User: How can a binder cover a mostly helical surface where greasy side chains lie among charges and amides, without leaving those polar groups buried and unpaired? The target is the Lactobacillus UPF0342 protein Ldb1541, and the binder is a 69-residue minibinder.

Target: MVNIYDTANQLANDLRETQQFLALKEAMDAVKADEGSLALFKELDAAQMEIMEAQQTGKELTEEQQDHFKSLNERVSQNTTLQSMLLAEQAVYTLLNDVQKNIGQPLSEAYEDLRKA

Starting binder: SSKEEQKEALSDELVEKQVELARLFRKILKAADELGASKDEKKAIRAGERKMLRKAFVDFIKAAMEVNQ

Predicted complex (target, then binder):
């Protein structure tokens, strides 16, 4: 009997060994080792949470918030350590999207066959 | 210089995108909540928002790197 959850656990372990994930971990380690980069990452993360939470107030992002985001954007554009982490993160997301497509392929094929019938 | 003007324009574009995404996801989450979306469903929507915000930031970084060359 096939246990898909055991296979999923093996896939998660394999992810840890991919070139993309190892590059992200190395970039994260570099951010942690540089106090300025770590602080800037925390600022970026907090700013993104502000954007995501704006819906709870029912109000537009204020001009003050937008000015803050602009200043933050500029400081991130000058921090190559943090930039490297963000770029490596996108590579991992791309990998995960590809894996998700592969996992979903049998279902997609089944529906394509049904639609062509 | 022209490079500094280009990077400033890129930063302005990112802020506009951040505002646009906030407006979009506010509408999506409000509608989902009104339709009785579960905690897990709302969490999935917020995860998508986070990914789109991060992608917008990375696109800005790549564009700014191109200007610096």
């Amino acid at each position: 009997m096939v246990n898909i959850y055991d296979t999923a656990n093996q896939l998660a372990n394999d992810l840890r060994e991919t070139q993309q994930f190892l590059a992200l971990k190395e970039a994260m380690d570099a951010v942690k080792a540089d106090e300025g980069s770590l602080a800037l990452f925390k600022e970026l993360d907090a700013a993104q949470m502000e954007i995501m939470e704006a819906q709870q107030t029912g109000k537009e992002l204020t001009e003050e918030q937008q000015d803050h985001f602009k200043s933050l954007n500029e400081r991130v554009s000058q921090n190559t350590t943090l930039q490297s982490m963000l770029l490596a993160e996108q590579a991992v997301y791309t990998l995960l999207n590809d894996v998700q497509k592969n996992i979903g392929q049998p279902l997609s094929e089944a529906y394509e066959d049904l639609r062509k019938a | 210089s022209s490079k500094e003007e280009q990077k400033e324009a890129l930063s302005d574009e990112l802020v506009e995108k951040q505002v646009e995404l906030a407006r979009l996801f506010r509408k999506i989450l409000k509608a989902a909540d009104e339709l009785g979306a579960s905690k897990d469903e709302k969490k999935a929507i917020r995860a998508g928002e986070r990914k789109m915000l991060r992608k917008a930031f990375v696109d800005f970084i790549k564009a700014a790197m191109e200007v610096n060359q």

Expert: It has to match both kinds of chemistry, here using two helices. All structures and outcomes in this discussion are computed, not measured. Each trial mutates the parent sequence, meaning the best binder so far, and is judged against it.

User: What does E8Y do in the first helix, where E8 forms a salt bridge with target K70?

Expert: Predicted affinity is about the same, so the parent sequence stays. Y8 only grazes that lysine, which may be adequately paired with binder D12.

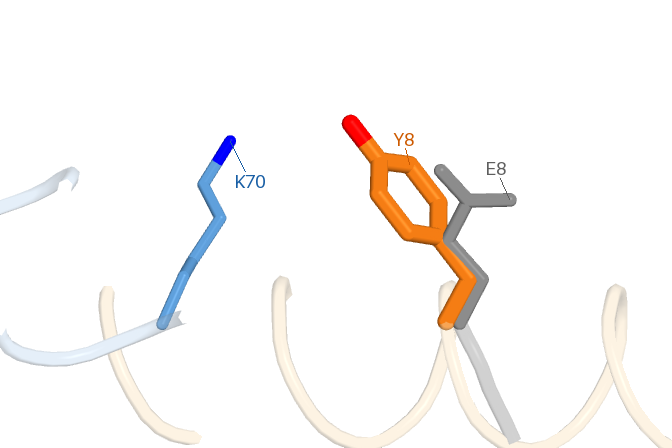
E8Y beside target K70, with the old side chain gray, the new one orange and target residues blue. Dashes in these pictures mark polar contacts in a single prediction; the discussion ignores those that don't recur across predictions.

User: What about L29D, R50L and L53A together? L29 brushes target Q55. In the second helix, R50 pairs with target D45 and touches M52, while L53 rests on target Q48, I51 and M52.

Expert: This trial is expected to reduce affinity greatly and is dropped. No reliable bound arrangement emerges. Shrinking L53 may remove important hydrophobic contact, but the three effects cannot be separated.

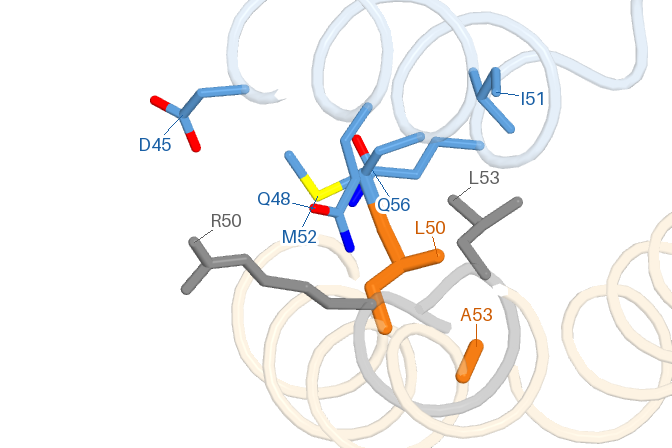
R50L and L53A near target D45, Q48, I51 and M52.

User: R26 touches target Q55 and pairs with E60. What if R26D reverses its charge?

Expert: Affinity is expected to hold steady, and R26 stays. D26 keeps the contact with target Q55 but loses the salt bridge, suggesting that this pair contributes little.

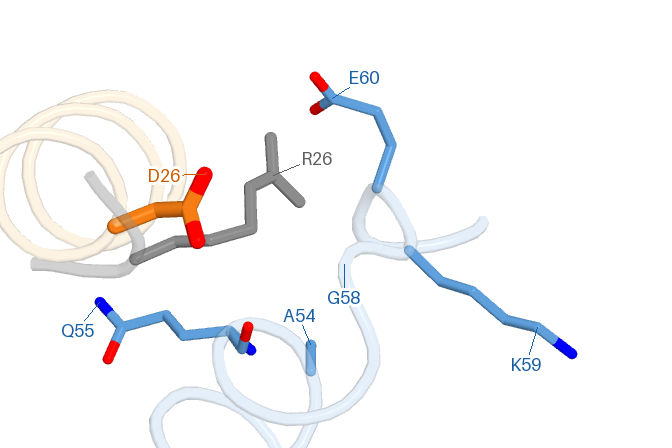
R26D near target Q55 and E60.

User: And V19L, where valine lies against target Q66?

Expert: The prediction is essentially unchanged, so the mutation is not kept. The longer leucine also reaches target L61, but extra contact brings no evident benefit.

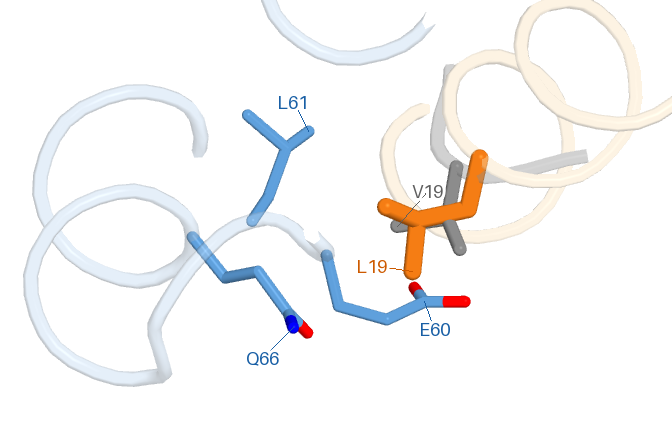
V19L with target E60, L61 and Q66.

User: How does L29N fare, replacing the leucine that skims target Q55?

Expert: It is expected to enhance affinity greatly and joins the parent sequence. N29 settles against target Q55, binder F25 meets target M52, and binder M65 meets target L87. An amide probably suits the neighboring glutamine better than a hydrocarbon does. The M65 contact also appears with E8Y and V19L, so it is unlikely to explain the gain alone.

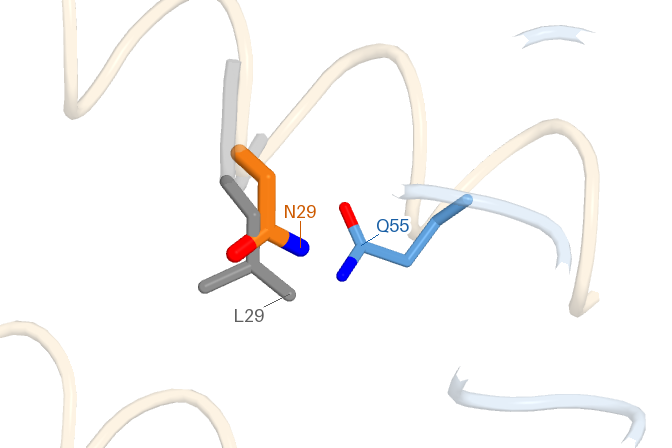
L29N beside target Q55.

User: S11 hydrogen-bonds to the backbone of target K70. What does S11N do?

Expert: This mutation is expected to enhance affinity and is carried forward. N11 keeps that bond, lies against target K70 and adds a hydrogen bond to target N73. Its longer amide plausibly helps by engaging both partners at once.

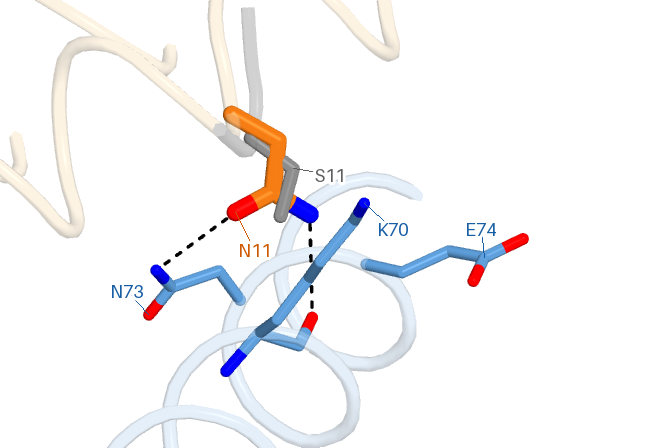
S11N with target K70, N73 and E74.

User: What about R50K, F57M and I61L? R50 pairs with target D45, F57 contacts target L44, N73, V76 and L86, and I61 touches target Q83 and L86.

Expert: Together they are expected to enhance affinity, and all three enter the parent sequence. K50 keeps the salt bridge and touches target M52, M57 rests on target V76, and L61 meets target V76, S77 and Q83. Binder Q18 gains a hydrogen bond to target N73. The reshaped side chains may let the helices seat better, though no single mutation can take credit.

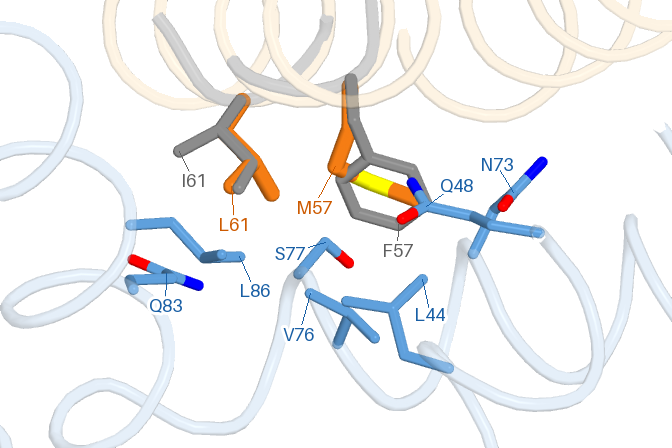
F57M and I61L among target L44, N73, V76, S77, Q83 and L86.

User: L14 leans on target N73. What happens with L14R?

Expert: It is expected to reduce affinity, so leucine stays. R14 still touches target N73, and binder Q18 reaches target F69, but packing is lost between binder E8 and target K70, and between binder M57 and target V76. The long, charged side chain may disturb the fit.

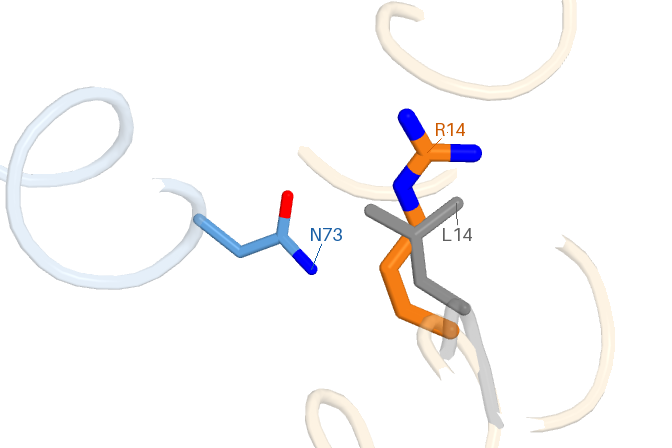
L14R beside target N73.

User: And R46P, F60Y and L61K? R46 touches target M52, F60 lies on target N73 and S77, and binder L61 contacts target V76, S77 and Q83.

Expert: The combination is expected to reduce affinity sharply and is discarded. Its placement is too uncertain to assign contacts. Proline may disrupt the helix, or lysine may bury a charge against target V76, and the tyrosine's effect is unknown.

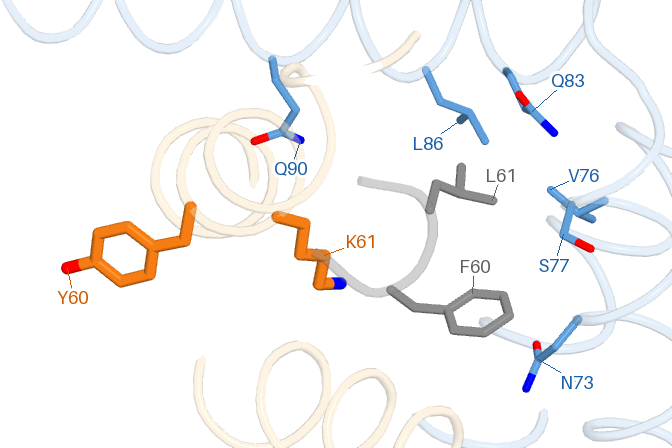
L61K and F60Y, overlaid on the parent sequence's pose, near target N73, V76, S77 and Q83.

User: What of V15H, Q18T and R26N? V15 touches target Q66 and K70, Q18 touches target I51 and bonds to N73, and R26 contacts target Q55, G58 and E60.

Expert: These are expected to reduce affinity and are left behind. H15 adds a hydrogen bond to target Q66, but T18 loses the bond to target N73, and N26 retains only target Q55. Binder E8 and N11 also lose contacts with target K70. Crowding by histidine or threonine's shorter reach could be responsible.

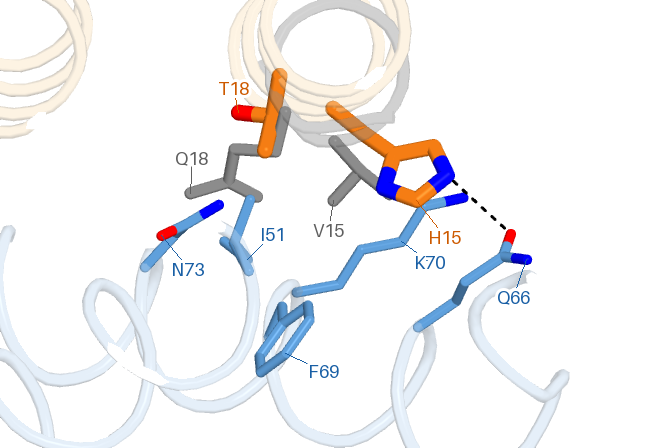
V15H and Q18T with target I51, Q66, K70 and N73.

User: How about A22L, K50R and N68D? A22 touches target L61, K50 contacts target D45 and M52, and N68 has no lasting partner.

Expert: Expected affinity barely moves, and none is kept. L22 adds contacts with target A54, Q55 and E60, while R50 leaves target M52 and binder R26 leaves target Q55. Gains and losses may cancel.

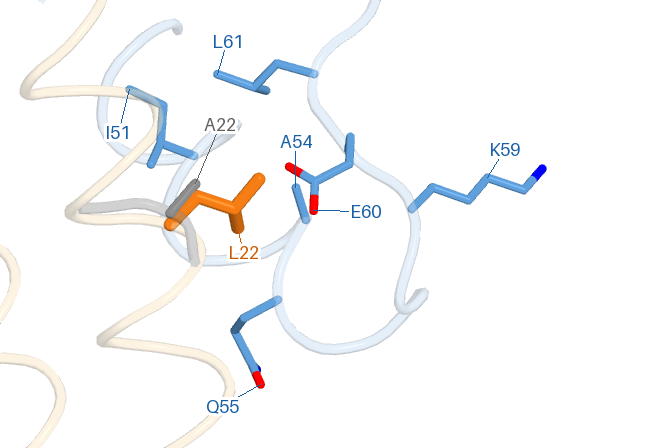
A22L near target A54, Q55, E60 and L61.

User: What does K50L do alone, given that lysine's salt bridge to target D45 and contact with M52?

Expert: Predicted affinity stays level, and K50 remains. L50 lies against target Q48 and M52, perhaps offsetting the lost charge pair. This points toward L29D or L53A as the cause of the earlier large drop, although the parent sequence differs.

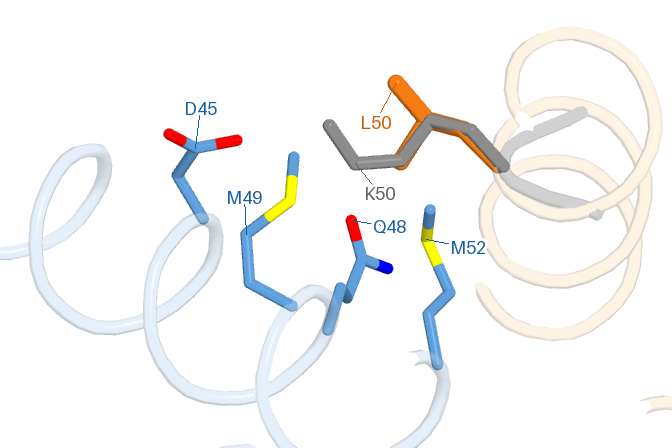
K50L among target D45, Q48, M49 and M52.

User: And E8G, R23E and E49P? E8 pairs with target K70, R23 pairs with target E60, and E49 touches target M52.

Expert: This set is expected to reduce affinity and is not adopted. Both salt bridges vanish, with E23 only grazing target K59, while P49 still touches target M52. Since E8Y loses its bridge without evident cost, weaker helices from glycine and proline, or repulsion from target E60, seem likelier causes.

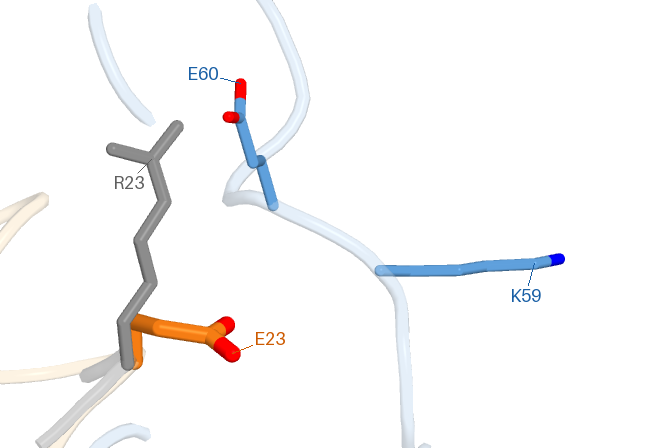
R23E near target K59 and E60.

User: What about R26K, where arginine touches target Q55 and G58 and pairs with E60?

Expert: No appreciable change in affinity is expected, so the parent sequence stands. K26 trades the salt bridge for a hydrogen bond to the backbone of target G58, again suggesting a tolerant position.

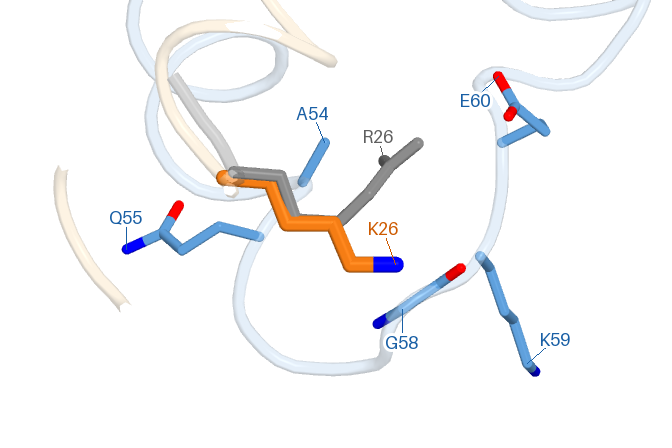
R26K with target Q55, G58 and E60.

User: Suppose that same arginine changes through R26H, alongside F25V and L53E? F25 and L53 both cover target I51 and M52, and L53 also meets target Q48.

Expert: That is expected to reduce affinity greatly, and the mutations are dropped. The binder shifts: V25 moves to target Q55, H26 bonds to that residue's backbone, and E53 scarcely reaches target I51. Binder Q18, E49 and R54 lose contacts too. A smaller side chain and a carboxylate probably cover this hydrophobic patch poorly, though neither is tested alone.

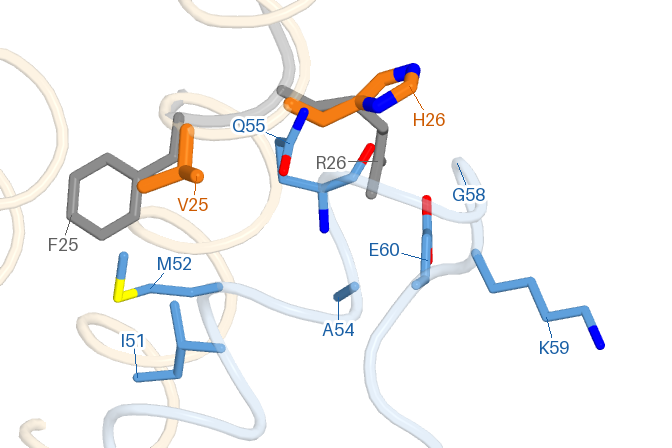
R26H and F25V near target I51, M52, Q55 and G58.

User: What do E8D, R23S and K62R do? The old residues pair with target K70, pair with target E60 and touch target L87, respectively.

Expert: They are expected to leave affinity much as it is, and none is retained. D8 and R62 keep their partners, while S23 has none, so the bridge to target E60 appears dispensable.

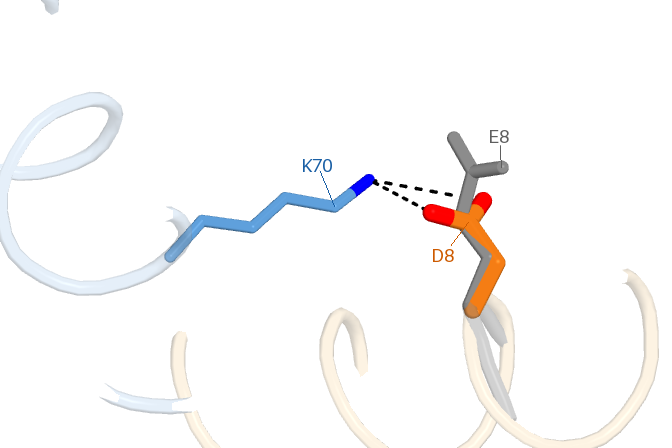
E8D beside target K70.

User: Which design is best overall, and what does this target want?

Expert: The best carries S11N, L29N, R50K, F57M and I61L, which together are expected to enhance affinity greatly over the start.

Final binder: SSKEEQKEALNDELVEKQVELARLFRKINKAADELGASKDEKKAIRAGEKKMLRKAMVDFLKAAMEVNQ

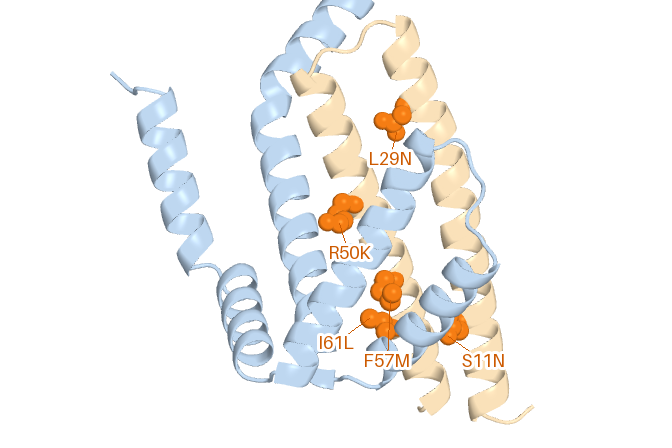
The final complex, with the target pale blue, the binder pale orange and side chains that differ from the start as orange spheres.

The predictions favor small amides at binder positions 29, facing target Q55, and 11, facing target K70 and N73. Single mutations support both, as well as leucine over arginine at 14. Grouped mutations suggest keeping hydrophobic F25 and L53 over target I51 and M52, nonpolar M57 and L61 against target V76, and Q18 within bonding reach of target N73.

Salt bridges from binder positions 8, 23, 26 and 50 appear individually replaceable, and extra bulk at 19 or 22 shows no clear benefit. The predictions favor avoiding charges at 14, 53 and 61, and proline or glycine within the helices, although only the warning about arginine at 14 rests on an isolated mutation.